Nanobody design against a DUF1905 protein

A phenylalanine set in a loop rich in proline and glycine is the most distinctive residue of this site. The target is a DUF1905 domain-containing protein from Actinomycetota, and the site also takes in an acidic helix and strands bearing aromatic side chains. All structures here are predicted, and every change in binding is a computer's estimate rather than a measurement.

Target sequence: MQIEFAAPLWQWQVRTDSWWFVTVPPEHSDELADLPLPPRGFGSIRVRVTVGTTTWTTSVFPSDSNGGYVLPMKKKVREAEKLVPEKPVQVTLETIDV

Starting nanobody: QVQLQESGGGLVQPGGSLRLSCAASGFTFSKWRMYWVRQAPEKGLEWVSTISRKSKYIYYKDSVKGRFTVSRDNAKNTLYLQMNSLKPEDAAQYYCARGGHIPRFKIYRGQGTQVTVSS

This is the structural model for those sequences.
Amino acid sequence: MQIEFAAPLWQWQVRTDSWWFVTVPPEHSDELADLPLPPRGFGSIRVRVTVGTTTWTTSVFPSDSNGGYVLPMKKKVREAEKLVPEKPVQVTLETIDV
Amino acid sequence: QVQLQESGGGLVQPGGSLRLSCAASGFTFSKWRMYWVRQAPEKGLEWVSTISRKSKYIYYKDSVKGRFTVSRDNAKNTLYLQMNSLKPEDAAQYYCARGGHIPRFKIYRGQGTQVTVSS
Repeated sequence: MQIEFAAPLWQWQVRTDSWWFVTVPPEHSDELADLPLPPRGFGSIRVRVTVGTTTWTTSVFPSDSNGGYVLPMKKKVREAEKLVPEKPVQVTLETIDV
Repeated sequence: QVQLQESGGGLVQPGGSLRLSCAASGFTFSKWRMYWVRQAPEKGLEWVSTISRKSKYIYYKDSVKGRFTVSRDNAKNTLYLQMNSLKPEDAAQYYCARGGHIPRFKIYRGQGTQVTVSS
């Protein structure tokens, strides 16, 4: 399954720990949530991600906020693609091993 | 806050049946896959069953297939486990569980309900 979307980059911060994410839009999050996933992964989905010229593998995770899936945006990728919160990030996701 | 409360455990003879319930609150139950896990004394946590949001995909540990049935009622925010043909090896504390959130990727579970199988 492959999806394309644009979403804002946002920061989650607790004390000194911070993480950056994009949220998968609701319609795509619902499709991901209904996939026939491995029974013990507790909802995580392995994905191949493309942003600009960068492609990498990671996982998307279900989130307490609105029940949508979130994609971690690693510092290496944010720097390589010069991502900023003011601009929506154009994302292509492809599910792996589903 | 996420709350899960299991009930319906008890003492049953081998071959007997029990139905466990799990009341969920503090999150949108219908948007989450749900799990049953169990723990016997001096053993680690063992996965038992998984049910998707709309009950389309249902999975069981091999040793309980055909004897256990997981179900959910999204209108009542409740998860169930019907346990038939119970065996002594099924005796454990049973927990319903939900996946956690980033970054810690922990599971949420309740206090559990005890299932005891003895002659």

Numbering is sequential along each chain, with no antibody scheme applied. Each candidate is made from the baseline, the best design so far, and compared with it.

1. The first candidate changes R to F at position 33 and G to Y at position 100. Binder R33, in CDR1, hydrogen-bonds to the backbone of target L32, A33 and L35 and rests against L37, while binder G100 only grazes target P62. The mutations compromise predicted affinity, so the starting design remains the baseline. No reliable pose emerges. Phenylalanine cannot donate arginine's hydrogen bonds, but the added bulk at position 100 could also be responsible.

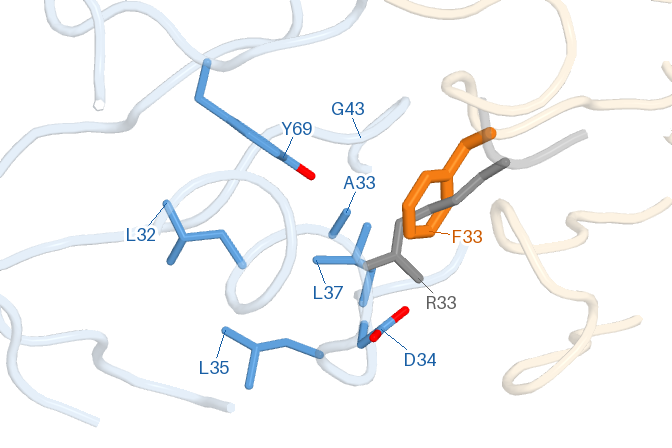
R to F at position 33 near target L32, A33, L35 and L37, with the old side chain gray, the new one orange and target residues blue. Only one of the repeated predictions is pictured each time, with dashes for its possible hydrogen bonds; only those that persist from model to model count as bonds in the text.

2. This candidate changes Y to L at position 57, in CDR2, where the tyrosine lies against target L35 and P36. The predicted outcome is no real change in binding, and the baseline stays. Leucine keeps only the contact with target P36, which suggests that a smaller nonpolar side chain covers this hydrophobic stretch adequately.

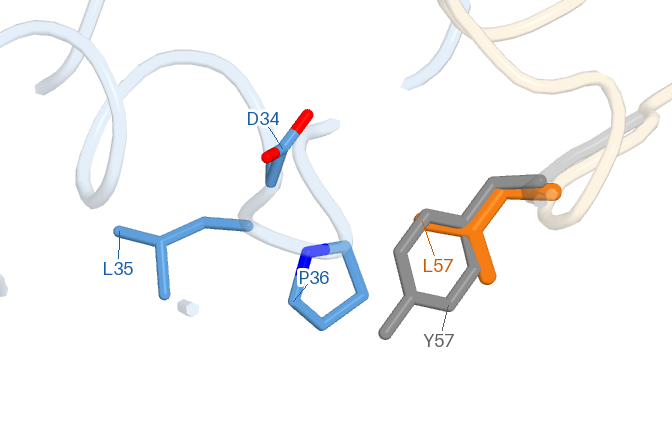
Y to L at position 57, beside target D34, L35 and P36.

3. The mutations are W to M at position 32 and Y to K at position 57. Binder W32 covers target P62, S63 and D64, and binder Y57 meets target L35 and P36. Carrying both, the binder forms a modelled interaction far weaker than the baseline's, and neither is kept. Its placement is uncertain. Losing the broad indole ring may hurt, as may putting a charge beside nonpolar residues.

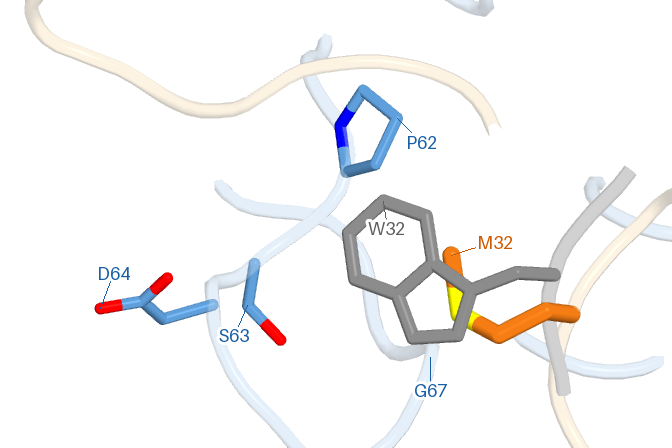
W to M at position 32, beside target P62, S63, D64 and G67.

4. Next come R to H at position 33 and I to W at position 107. The arginine bonds to the target backbone around A33, and the CDR3 isoleucine touches target F42, the loop phenylalanine. With these mutations, the binder is expected to bind much less tightly, so both are dropped. There is no dependable complex to inspect. Histidine may be too short to reach the backbone, or tryptophan may crowd target F42.

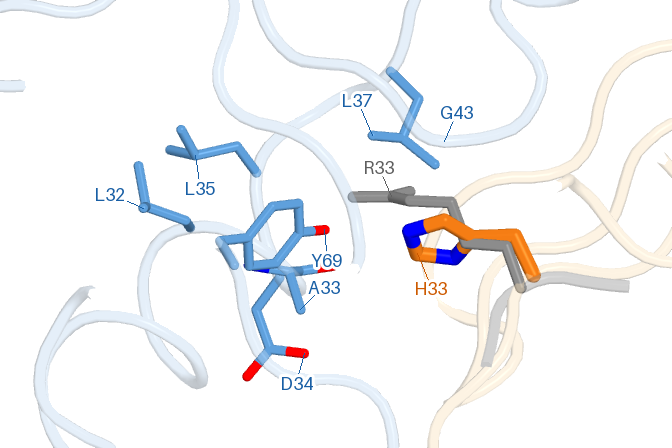
R to H at position 33, near target L32, A33, L35 and L37.

5. This candidate pairs Y to R at position 57 with I to V at position 107. The tyrosine contacts target L35 and P36, and the isoleucine contacts target F42. The direction of predicted binding is steeply downward, and the baseline holds. The pose is unresolved. As in candidate 3, a positive charge at position 57 is a suspect, although valine may also give up useful packing.

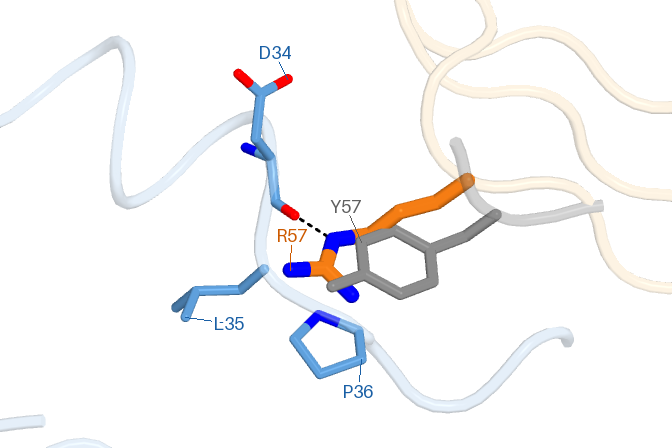
Y to R at position 57, with target D34, L35 and P36.

6. The single mutation is Y to F at position 108, a CDR3 residue that just brushes target D64. Taken on its own, it appears binding-neutral in the prediction and is not carried forward. Phenylalanine makes no consistent target contact, while elsewhere binder K54 gains a salt bridge with target D34. The tyrosine hydroxyl seems dispensable.

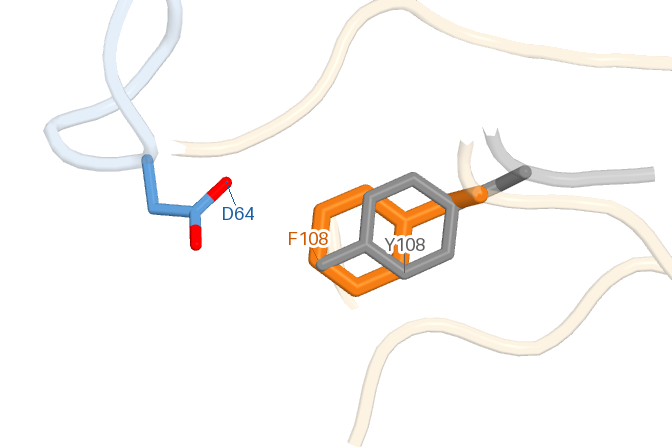
Y to F at position 108, near target D64.

7. Here the change is I to V at position 102, where CDR3 sits against target F21 and F61. The mutation leaves predicted affinity about the same, and the baseline keeps isoleucine. Valine touches both rings and target V70, and its backbone hydrogen-bonds to that of target P62. This patch apparently accepts a slightly smaller residue, though the added contacts bring no clear benefit.

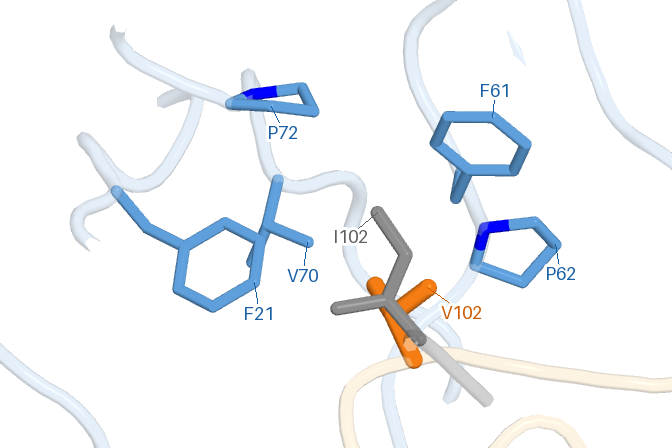
I to V at position 102, among target F21, F61, P62 and V70.

8. The mutations are T to W at position 50 and P to W at position 103. Binder T50 touches target P39 and hydrogen-bonds to its backbone, while binder P103 lies against target W12 and W19. The computed outcome is a large loss of binding, and both are discarded. No trustworthy pose is found. Each mutation puts a large ring where a compact residue already meets the target, so crowding is plausible at either site.

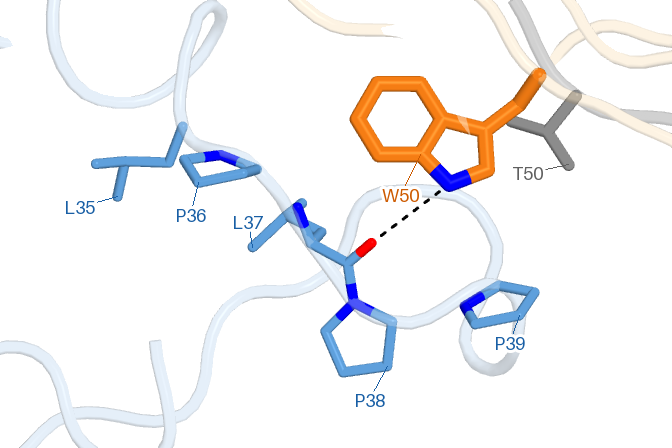
T to W at position 50, beside the target loop from L35 to P39.

9. Three CDR3 mutations come together: G to A at position 99, H to S at position 101 and I to G at position 102. Beforehand, the glycine scarcely reaches target F42, the histidine touches and hydrogen-bonds to target D64, and the isoleucine meets target F21 and F61. Carrying all three, the binder forms a predicted interaction far stronger than the baseline's and becomes the new baseline. Binder A99 now rests on target F42, and binder S101 fits against target S63 and D64, bonding to the latter's backbone. Binder G102 makes a backbone-to-backbone hydrogen bond with target P62, while binder P103 trades target W12 for F21 and F61. Binder R53 loses its bond to the backbone of target D30. CDR3 may be settling closer to the target, but no single mutation can be credited.

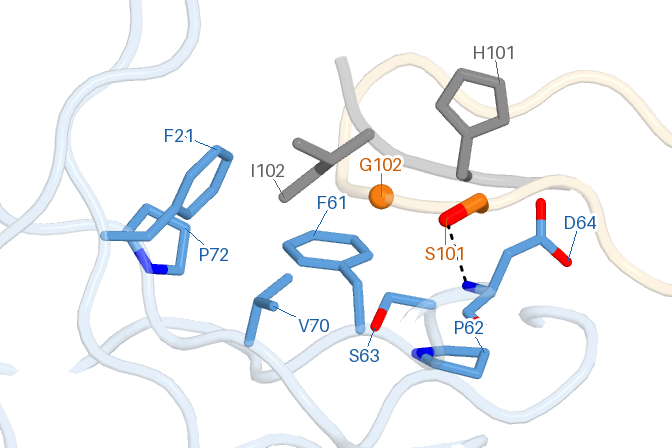
I to G at position 102 and H to S at position 101, with target F21, F61, P62, S63 and D64.

10. This candidate changes R to W at position 33. In the baseline, the arginine bonds to target Y69 and the backbone of target L32, A33 and L35, and touches A33 and L37. With tryptophan, the binder is expected to bind more tightly, and the mutation joins the baseline. The indole keeps a hydrogen bond to the backbone of target A33 and lies against L37, and binder R53 regains its backbone bond to target D30. A rigid, largely nonpolar ring that still donates a hydrogen bond may suit this spot better than a flexible, charged chain.

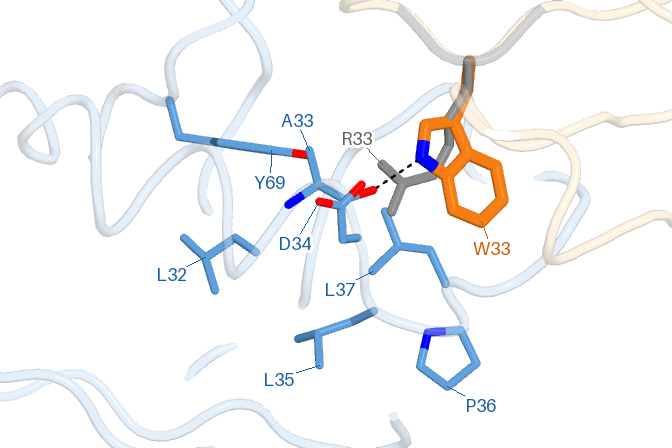
R to W at position 33, near target A33, L35, L37 and Y69.

11. Next are W to S at position 33 and R to N at position 53. The tryptophan engages target A33 and L37. The CDR2 arginine lies along the target helix at D30 and A33, forming salt bridges with D30 and D34. Predicted binding moves sharply downward, and the baseline is unchanged. The binder cannot be placed reliably. Serine offers little packing surface and asparagine cannot form salt bridges, so either may contribute.

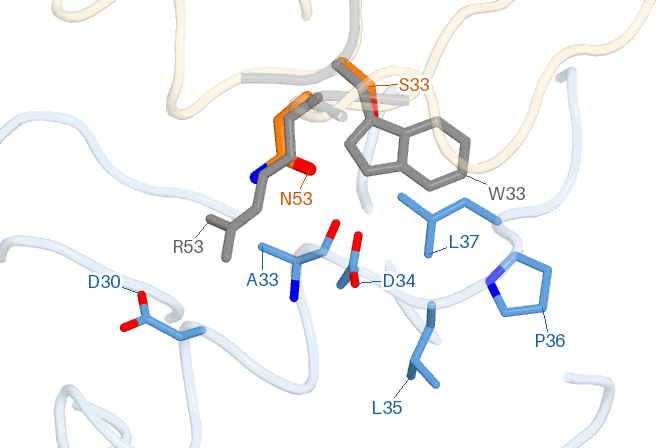
R to N at position 53 and W to S at position 33, with target D30, A33, D34 and L37.

12. Now W to S at position 32 accompanies R to N at position 53. Binder W32 spans target P62, S63, D64 and G67, and binder R53 pairs with target D30 and D34. Taken together, the mutations appear to disfavor modelled binding strongly, and neither is retained. Again the pose is uncertain. The shared asparagine casts suspicion on the lost salt bridges, but both this candidate and the previous one also remove a tryptophan.

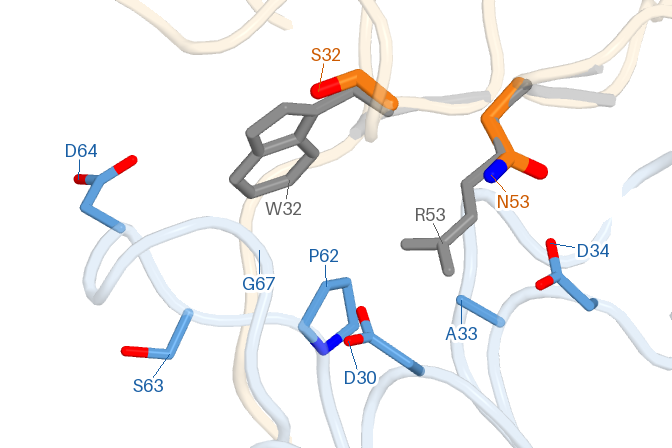
W to S at position 32 and R to N at position 53, overlaid on the baseline pose near target D30, D34, P62 and S63.

13. This candidate combines T to Y at position 50, G to L at position 102 and P to V at position 103. The threonine and glycine bond to the backbone of target P39 and P62, respectively, and the proline contacts target W19, F21 and F61. The mutations severely compromise predicted affinity and are set aside. Tyrosine touches target P38 and P39, and leucine touches target F21, F61 and V70, but both backbone bonds are gone. Valine reaches only target W12. Binder Y35 also switches backbone partners, and binder W47 leaves target R40. The larger residues may disturb the fit across the interface.

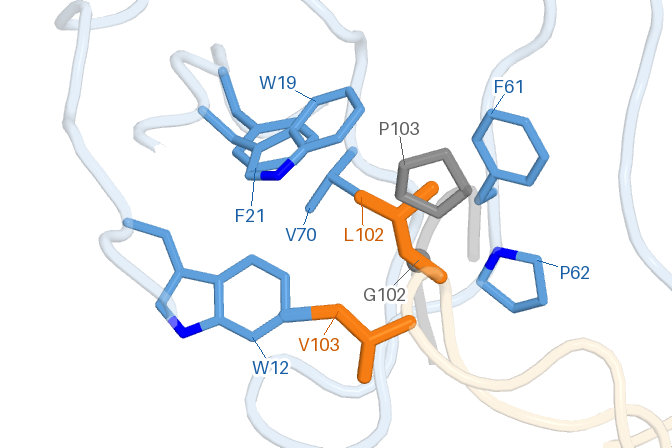
G to L at position 102 and P to V at position 103, among target W12, W19, F21, F61 and V70.

14. The mutation is A to F at position 99, where the alanine methyl group meets target F42. The predicted outcome is a large loss of binding, so alanine stays. No convincing complex is obtained. The space beside target F42 probably holds a methyl group but not a second ring.

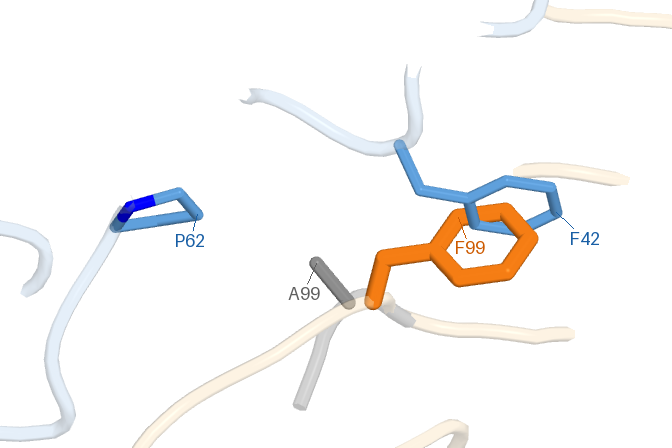
A to F at position 99, overlaid on the baseline pose beside target F42 and P62.

15. Here the changes are Y to L at position 35 and Y to D at position 57. Binder Y35 leans on target F42 and bonds to the backbone of G43, while binder Y57 covers target L35 and P36. Carrying both, the binder forms a computed interaction far weaker than that of the baseline, which stands. The new contacts cannot be assigned. Leucine lacks the hydrogen-bonding hydroxyl, and aspartate brings a negative charge to a nonpolar patch near target D34, so either could be costly.

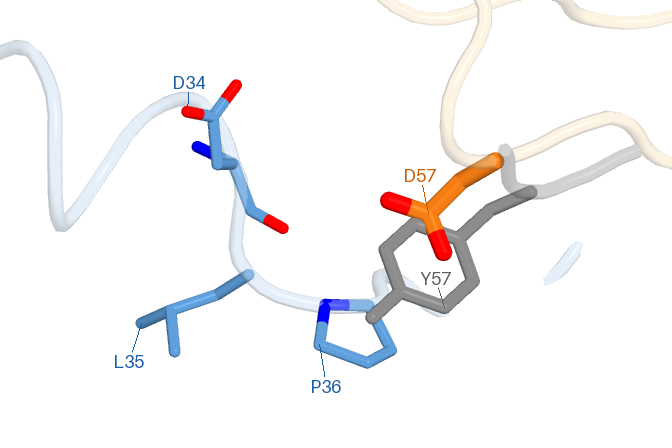
Y to D at position 57, next to target D34, L35 and P36.

16. This candidate changes Y to F at position 59 and F to Y at position 105. Binder Y59 touches target P39 and bonds to the backbone of L37, whereas binder F105 has no persistent contact in this baseline. With the pair, the binder is expected to bind about as tightly, and neither is adopted. Binder F59 keeps target P39 but loses the hydrogen bond, and binder Y105 touches and bonds to target S44. The two effects may be small, or they may cancel.

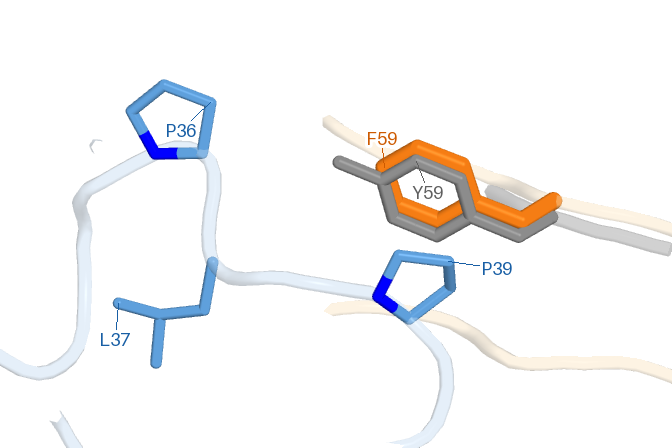
Y to F at position 59, near target P36, L37 and P39.

17. The mutations are G to P at position 102 and Y to R at position 108. The glycine shares a backbone hydrogen bond with target P62, and the tyrosine only skims target D64. The direction of predicted binding is upward, and both enter the baseline. Proline gives up the hydrogen bond but nestles among target F21, F61, S63 and V70. Binder P103 trades target F61 for W12, and binder F105 gains target W19. Binder R53 loses its backbone bond to target D30, and binder R104 loses a salt bridge with target D17. Proline may help by filling the patch and stiffening CDR3. The new arginine makes no lasting contact, but its contribution cannot be excluded.

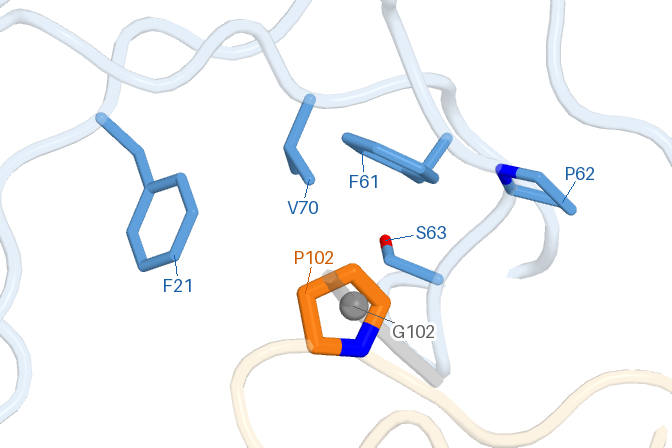
G to P at position 102, among target F21, F61, P62, S63 and V70.

18. This candidate changes Y to W at position 35, where the tyrosine touches target F42 and bonds to the backbone of F42 and G43. Taken on its own, the mutation appears to disfavor predicted binding, so tyrosine remains. Tryptophan still meets target F42 but bonds to the backbone of P39 instead. Binder A99 loses target F42, binder P102 loses target S63, and binder Y59 loses its bond to target L37. The larger ring probably unsettles the surrounding fit.

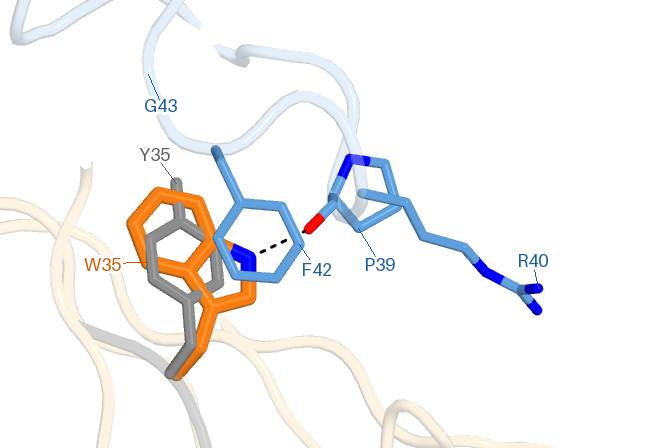
Y to W at position 35, beside target P39, R40, F42 and G43.

19. The change is P to M at position 102, where the proline contacts target F21, F61, S63 and V70. The mutation compromises predicted affinity and is not kept. Methionine lies against target W10 and W12 instead. Binder R104 recovers its salt bridge with target D17, but binder F105 loses target W19 and binder Y59 loses its bond to target L37. A long, flexible side chain seems a poor match for the space that proline fills.

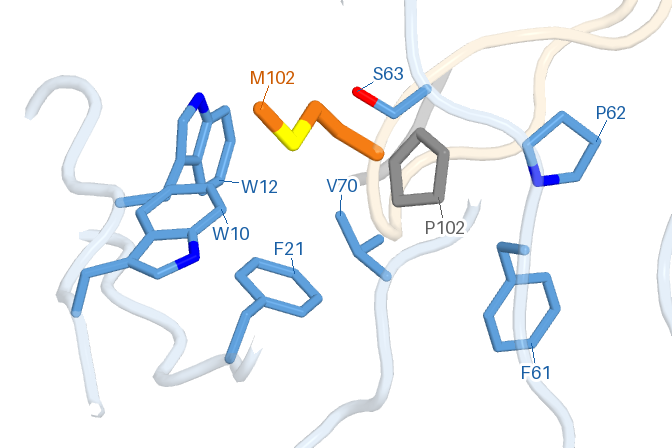
P to M at position 102, with target W10, W12, F21, F61 and V70.

The best design overall is candidate 17, which has a confidently modelled interface and is predicted to bind far better than the start. It carries R to W at position 33, G to A at position 99, H to S at position 101, I to P at position 102 (by way of glycine) and Y to R at position 108.

Final nanobody: QVQLQESGGGLVQPGGSLRLSCAASGFTFSKWWMYWVRQAPEKGLEWVSTISRKSKYIYYKDSVKGRFTVSRDNAKNTLYLQMNSLKPEDAAQYYCARAGSPPRFKIRRGQGTQVTVSS

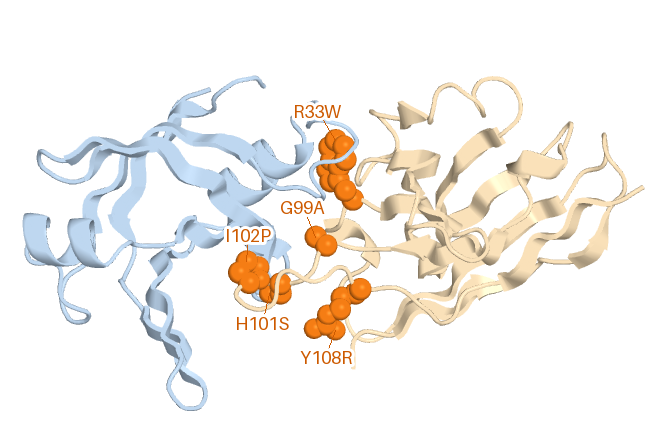
The whole final complex, with the target pale blue, the binder pale orange and the side chains that differ from the start as orange spheres.

Around the target's F42 loop, the predictions favor a close fit: tyrosine at binder position 35 to bond with the backbone, and a small alanine at 99. Larger rings fare worse at both. Binder I107 also touches target F42, while binder W47, T50 and Y59 gather around target P39.

Along the target helix and the loop after it, they favor tryptophan at binder position 33 and an uncharged packing residue, tyrosine or leucine, at 57. Binder R53 and K54 supply positive charge opposite the acidic helix. Charge at 57 and loss of the arginine at 53 look risky, although both are tested only alongside other mutations.

On the target's aromatic strands, the predictions favor compact residues, with prolines at binder positions 102 and 103 in the best design. Binder W32 and S101 cover the stretch from target P62 to G67, and binder R98 pairs with target D64. Overall, the favored binder keeps its broad rings at 32 and 33 and avoids extra bulk at 35, 99 and 102, and probably at 50 and 103 as well.